Target, a bacterial SnoaL-like domain-containing protein: MAQATHAFPAINTHPRKEQKMNHFERIYRDWHEHAKNRDTARLIALYADDATLESPLVPVILNRASGVLRGKAEILAFLEEGTRRRPNELVRWHREDGRFLASGDTLVWEYPRTTPAGEQIDILELMQLSDGLIAQHRIYWGWFGTQMLIANAAKQAV

Starting minibinder: MSEEIERLIEIGKRYGVKRFYVLNDDSVVVVLRRDGKIELIVIFDRDEDDIEEELIRVLKERR

In silico complex, binder last:
């Protein structure tokens, strides 16, 4: 019997639970703030020592076959290179309602990212937290952005 | 990205899906909205599932 692995209902009805919601809200807030400020030292401090990060961007900017990074040292290198390459202007860091969704240990949100030509790439961030730190981070790219990454990888390979 | 990912996107378009996200050939996310608010976020991982069949099932159940 085939089933979707995980489904997050859109019902975001519990705006606060003392311990868990505070961690989700803090990570959501701090990640945005440190990323906006290009503060990779504070950004990496949000991750567990043995955290993983996966992104289709990893192979493109680090010239790796795998998109999975393990441990703070590898994740920091990715954050530094990604920050160095990131355009200065982002139109928005979150959707209109400025909210995240959380269920179990997982935090999810979307934000648009705009190309210089005004096209939306769209990013979905998915983070699993453990002890108030990011234990697993998966960065999903919208279809248009995915096509751009494929095109860039082809250029780098030649 | 594989032809399977392209097929999933076409299926999603047929059912009115506007946001489709890709991590790799084996993992995708679909965001379903109603009245401008997120109704459901569905994460598909290929390891144990037929993603195409599951996507169609989920989309039909939300109609």

The binder lays three strands against the target. The first runs alongside the target's Trp141 to Trp143, and the third pairs with its N-terminal stretch around His6 and Phe8. Between them lie the target's Leu124 and Tyr140, flanked by its charged Glu54, Glu110 and Arg138. The binder's first helix rests on the target's helix at Trp143.

All structures and binding effects here are computed, and none is measured. Each mutant is built on the best design so far, the incumbent, and its substitutions carry forward only if it takes that place.

## Mutant 1: position 41

The substitution is isoleucine 41 to valine, in the third strand. Ile41 makes a backbone hydrogen bond to the target's Phe8 and packs against its Leu101.

The binder with valine is predicted to outbind the starting design and becomes the incumbent. The pose shifts: Val41 only grazes the target's Thr5 to Ala7, while the binder's Glu6 hydrogen-bonds to the target's Gln147, and its Lys13 and Phe20 reach the target's Trp143. The benefit may come from this resettling.

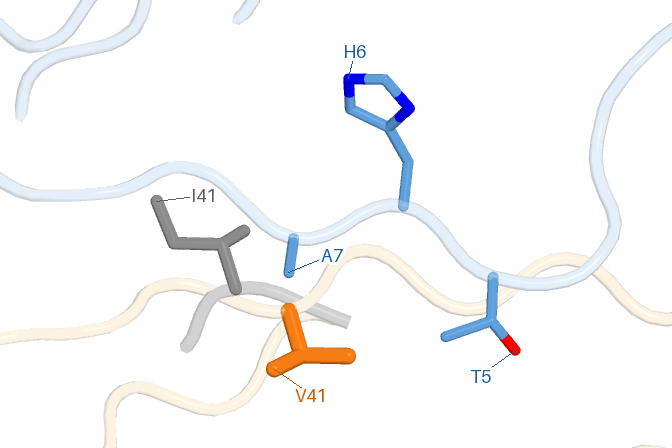
Isoleucine 41 to valine near the target's Thr5, His6 and Ala7, with the old binder overlaid on the new pose (old side chain gray, new orange, target blue). In every panel, a dashed line is a polar contact in that particular model; only those that persist from model to model count as bonds in the text.

## Mutant 2: position 27

Next is serine 27 to lysine, in the second strand. Ser27 sits against the target's Tyr140 and hydrogen-bonds to it.

With lysine, the modelled binder appears to bind far less tightly. The hydrogen bond disappears and the pose shifts. Lysine is probably too long for the role, and its charge may be unwelcome near the target's Arg138.

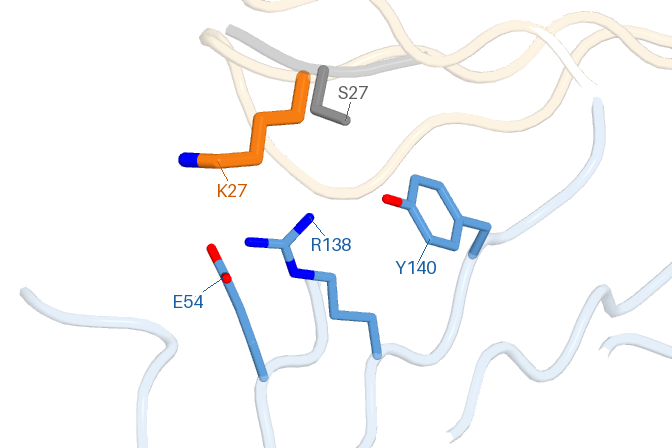
Serine 27 to lysine, with the target's Glu54, Arg138 and Tyr140.

## Mutant 3: positions 20 and 42

This pairs phenylalanine 20 to histidine with valine 42 to leucine. Phe20 contacts the target's Trp143 through both backbone and packing. Val42 makes a backbone hydrogen bond to the target's His6 and nestles against its Phe8 and Leu126.

The pair greatly weakens predicted binding. His20 keeps only the backbone bond, and Leu42 trades valine's contacts for the target's Ala7 as the pose moves. Either loss of hydrophobic packing could be responsible.

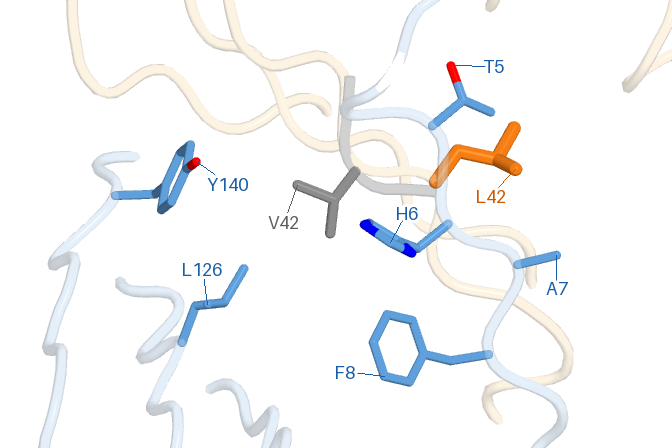
Valine 42 to leucine, with the target's His6, Ala7, Phe8 and Leu126.

## Mutant 4: positions 6 and 21

Here we have glutamate 6 to serine and tyrosine 21 to tryptophan. Glu6 hydrogen-bonds to the target's Gln147. Tyr21, in the first strand, hydrogen-bonds to the target's Glu110 and lies among its Asp122 to Leu124 and Tyr140 to Gly142.

This binder is predicted to underperform the incumbent badly, and no reliable pose emerges. Tryptophan may overfill tyrosine's niche, though the serine could also contribute.

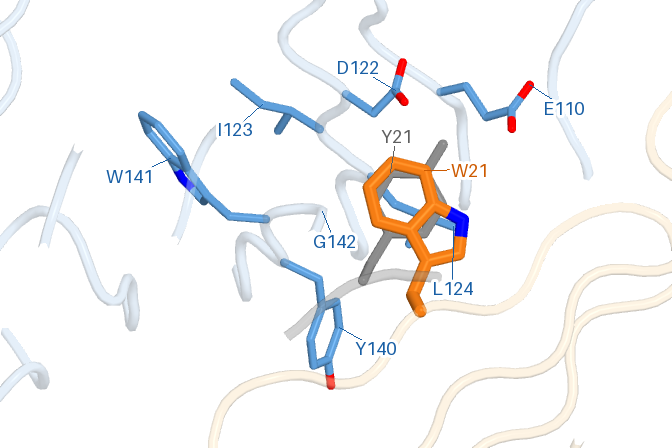
Tyrosine 21 to tryptophan, with the target's Glu110, Leu124 and Tyr140.

## Mutant 5: position 19

The substitution is arginine 19 to phenylalanine, in the loop before the first strand. Arg19 forms a salt bridge with the target's Glu110, but also lies near its like-charged Arg95.

With phenylalanine, predicted binding is far weaker, and the binder cannot be placed confidently. The salt bridge probably matters more than any relief from repulsion.

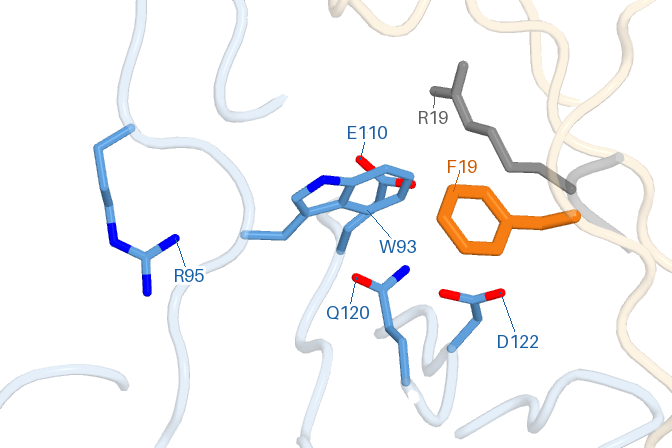
Arginine 19 to phenylalanine, with the target's Arg95, Glu110 and Asp122.

## Mutant 6: positions 29 and 39

This combines valine 29 to methionine and glutamate 39 to glycine. Val29, in the second strand, packs against the target's Leu124 and Tyr140. Glu39, in the third, just brushes its Phe8.

Together they sharply weaken predicted binding, leaving no dependable pose. Methionine might crowd the interface, or glycine might loosen the strand.

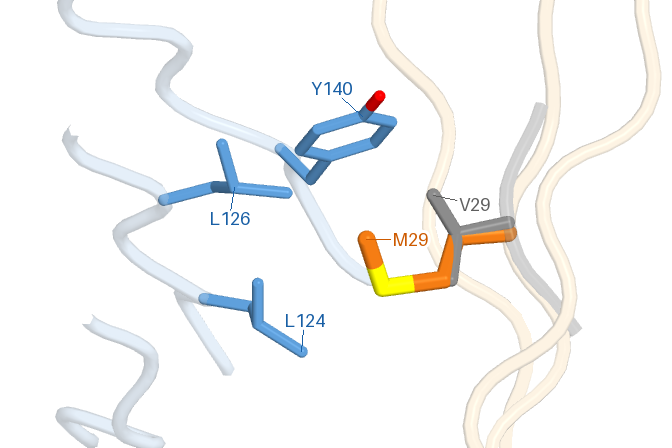
Valine 29 to methionine, with the target's Leu124, Leu126 and Tyr140.

## Mutant 7: positions 23 and 44

The substitutions are leucine 23 to phenylalanine and phenylalanine 44 to arginine. Leu23, in the first strand, rests against the target's Glu54, Arg138 and Tyr140. Phe44, in the third, touches its Ala4 and Arg138.

The mutant is expected to fall far short of the incumbent. Phe23 reaches further, to the target's Ser55 and Pro56, but the binder's Asn24 loses its hydrogen bond to the target's Glu54. Arg44 finds no stable contact. Crowding at 23 and charge repulsion at 44 are both plausible.

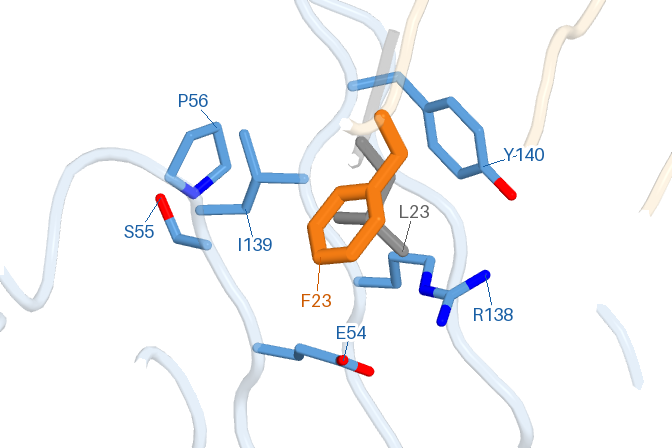
Leucine 23 to phenylalanine, with the target's Glu54, Ser55, Pro56, Arg138 and Tyr140.

## Mutant 8: positions 9 and 21

Now take isoleucine 9 to valine with tyrosine 21 to phenylalanine. Ile9, in the first helix, leans on the target's Trp143, while Tyr21 hydrogen-bonds to its Glu110.

With both, the modelled binder appears to bind less tightly. Each retains its packing partners, but Phe21 lacks the hydroxyl needed for the hydrogen bond. That is a likely cost, although the smaller Val9 may share it.

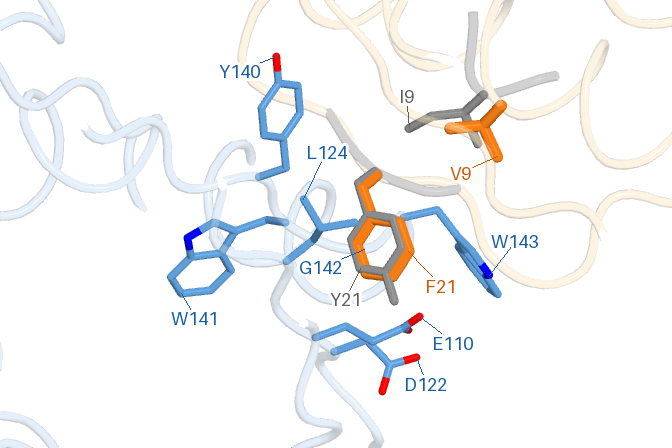
Isoleucine 9 to valine and tyrosine 21 to phenylalanine, with the target's Glu110, Tyr140 and Trp143.

## Mutant 9: positions 20 and 42

This joins phenylalanine 20 to tyrosine with valine 42 to leucine. Phe20 lies against the target's Trp143, and Val42 against its Phe8 and Leu126.

The combination weakens predicted binding. Tyr20 barely reaches the target, and Leu42 again moves to the target's Ala7. The recurring shift points toward leucine, but does not isolate it.

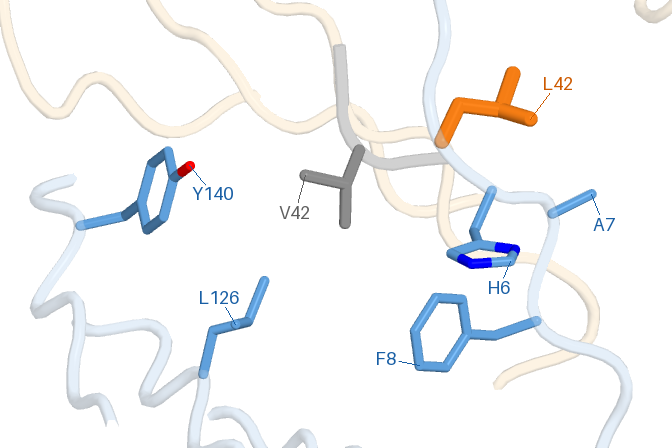
Valine 42 to leucine, with the target's His6, Ala7, Phe8 and Leu126.

## Mutant 10: position 2

The substitution is serine 2 to alanine, at the start of the first helix, where Ser2 touches the target's Ile150.

The binder with alanine roughly matches the incumbent in the prediction and is not kept. Ala2 makes only a glancing contact, suggesting that this edge contributes little.

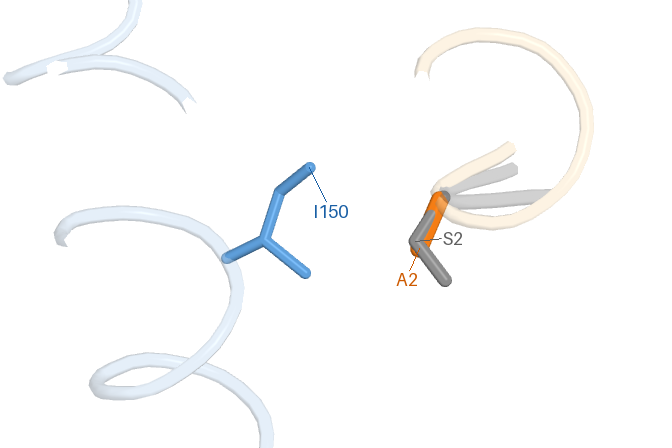
Serine 2 to alanine, with the target's Ile150.

## Mutant 11: position 42

Here valine 42 to phenylalanine stands alone. Val42 pairs with the backbone of the target's His6 and fits against its Phe8 and Leu126.

With phenylalanine, the binder is predicted to bind less tightly. Phe42 holds no consistent contact, and the pose shifts. Along with the leucine mutants, this suggests little room for anything larger than valine.

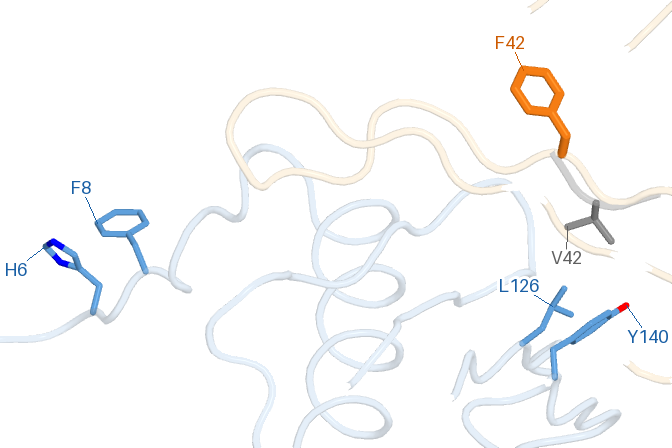
Valine 42 to phenylalanine, with the target's His6, Phe8, Leu126 and Tyr140.

## Mutant 12: positions 19 and 29

This pairs arginine 19 to tyrosine with valine 29 to methionine. Arg19 bridges to the target's Glu110, and Val29 covers its Leu124 and Tyr140.

The pair severely weakens computed binding, with no trustworthy pose. Losing the positive charge could suffice, as mutant 5 suggests, so methionine's own effect remains unknown.

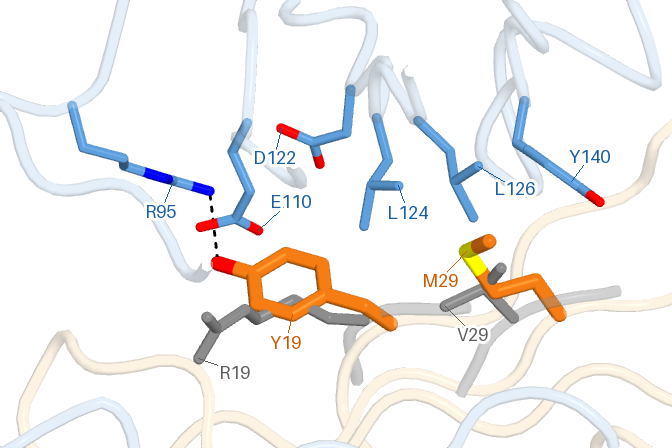
Arginine 19 to tyrosine and valine 29 to methionine, with the target's Glu110, Leu124 and Tyr140.

## Mutant 13: positions 31 and 41

The substitutions are valine 31 to threonine and valine 41 to asparagine. Val31, in the second strand, lightly touches the target's Glu110, and Val41 skims its Thr5 to Ala7.

This binder is predicted to trail the incumbent by a wide margin, and its placement is uncertain. Such faint contacts do not explain the drop. Polar side chains may unsettle the binder's sheet, particularly asparagine, which favors strands less than valine does.

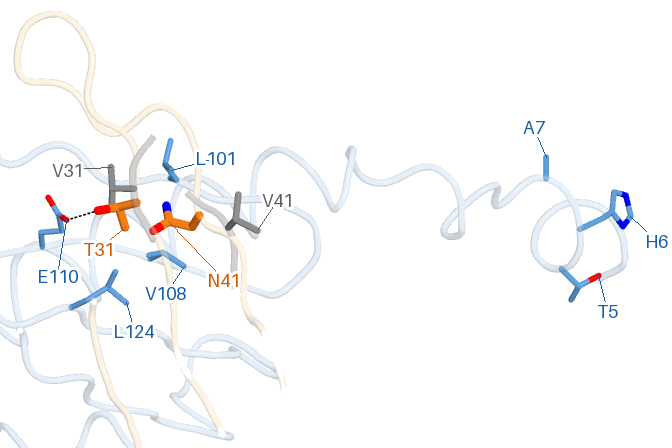
Valine 31 to threonine and valine 41 to asparagine, with the target's His6, Val108 and Glu110.

## Mutant 14: positions 19 and 21

This combines arginine 19 to isoleucine and tyrosine 21 to phenylalanine. Both original side chains engage the target's Glu110, by salt bridge and hydrogen bond respectively.

With these substitutions, the modelled binder appears to bind much less tightly. It adopts a different pose, with Ile19 hardly in contact and Phe21 displaced to the target's Trp141 and Trp143. Phe21 stays put in mutant 8, so losing both links to the glutamate probably frees the strand to move.

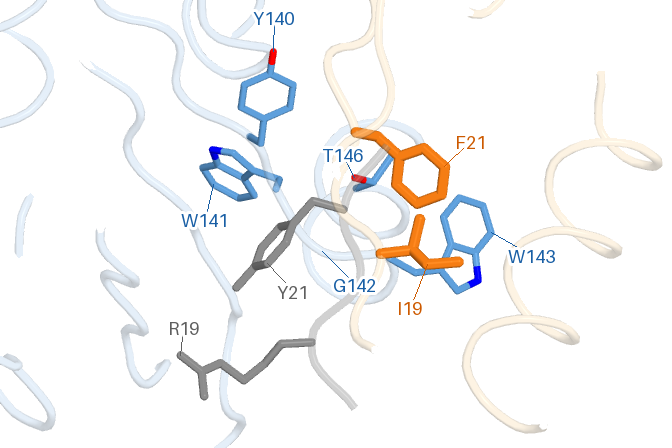
Arginine 19 to isoleucine and tyrosine 21 to phenylalanine near the target's Trp141 and Trp143, with the old binder overlaid on the new pose.

## Mutant 15: position 23

The substitution is leucine 23 to isoleucine. Leu23 sits against the target's Glu54, Arg138 and Tyr140.

Isoleucine greatly weakens predicted binding. It keeps those neighbors and adds the target's Ile139, yet the pose shifts and the binder's Lys13 and Phe20 stop packing against the target's Trp143. Shape seems to matter here, since isoleucine is the same size but branches closer to the backbone.

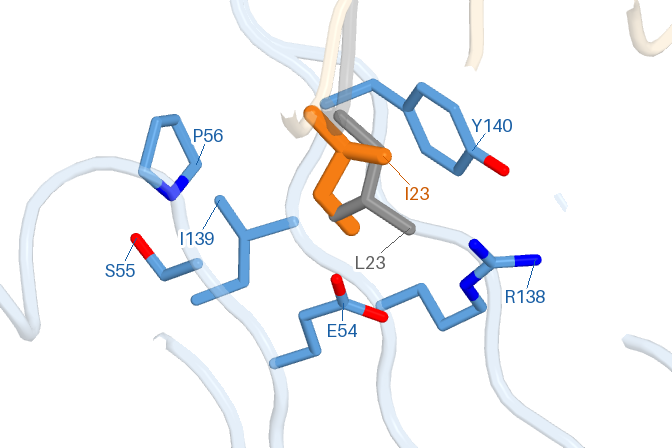
Leucine 23 to isoleucine, with the target's Glu54, Arg138, Ile139 and Tyr140.

## Mutant 16: positions 21 and 54

Here we have tyrosine 21 to serine and glutamate 54 to histidine. Tyr21 fills the niche by the target's Glu110. The binder's own Glu54, in its second helix, hydrogen-bonds to the target's Thr5.

The mutant is expected to underperform the incumbent heavily, and no convincing pose is found. Serine is presumably too short to replace either the ring's packing or its hydroxyl, though histidine may add to the loss.

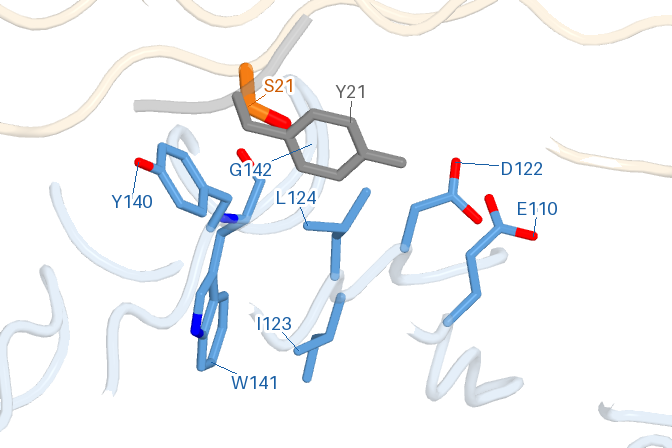
Tyrosine 21 to serine, with the target's Glu110, Leu124 and Tyr140.

## Mutant 17: positions 9 and 43

This pairs isoleucine 9 to phenylalanine with isoleucine 43 to valine. Ile9 packs against the target's Trp143, while Ile43, in the third strand, only grazes its Ala4.

With both, the binder is predicted to bind more tightly and becomes the incumbent. Phe9 spreads across the target's Gly142, Trp143 and Thr146. As the pose shifts, Val43 makes a backbone hydrogen bond to the target's His6 and joins Val41 against its Phe8. The binder's Glu6 and Phe20 lose their hydrogen bonds to the target. Broader helix packing and a better-seated strand could each explain the gain.

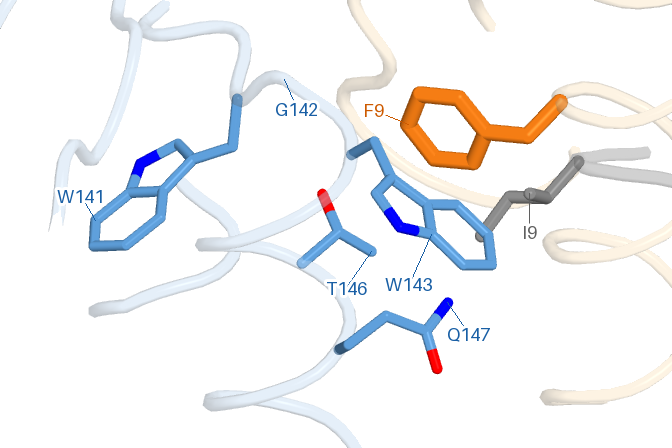
Isoleucine 9 to phenylalanine, with the target's Gly142, Trp143 and Thr146.

## What the predictions favor

The best design overall is mutant 17, carrying Phe9, Val41 and Val43, with a confidently modelled interface and better predicted binding than the start.

Final sequence: MSEEIERLFEIGKRYGVKRFYVLNDDSVVVVLRRDGKIELVVVFDRDEDDIEEELIRVLKERR

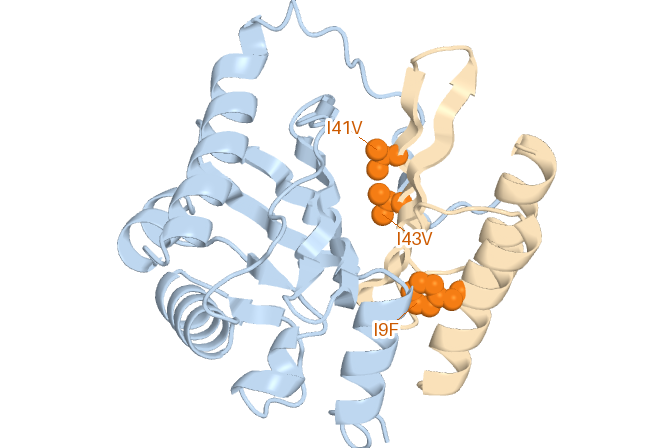
The final complex, with the target pale blue, the binder pale orange and side chains that differ from the start as orange spheres.

The predictions favor meeting the target's Glu110 with both a positive charge at binder position 19 and a tyrosine at 21. Around the target's Tyr140, they favor leucine at 23, a small hydrogen-bonding residue at 27 and, less certainly, valine at 29. Compact valines at 41 to 43 suit the strand beside the target's His6 and Phe8. An aromatic ring at 9 fits over the target's Trp143, although it is tested only together with Val43.

They disfavor removing the charge at 19, changing the shape at 23, placing lysine at 27 or adding bulk at 42. Extra contacts alone are a poor guide, since a side chain that touches more of the target can still cost interactions elsewhere.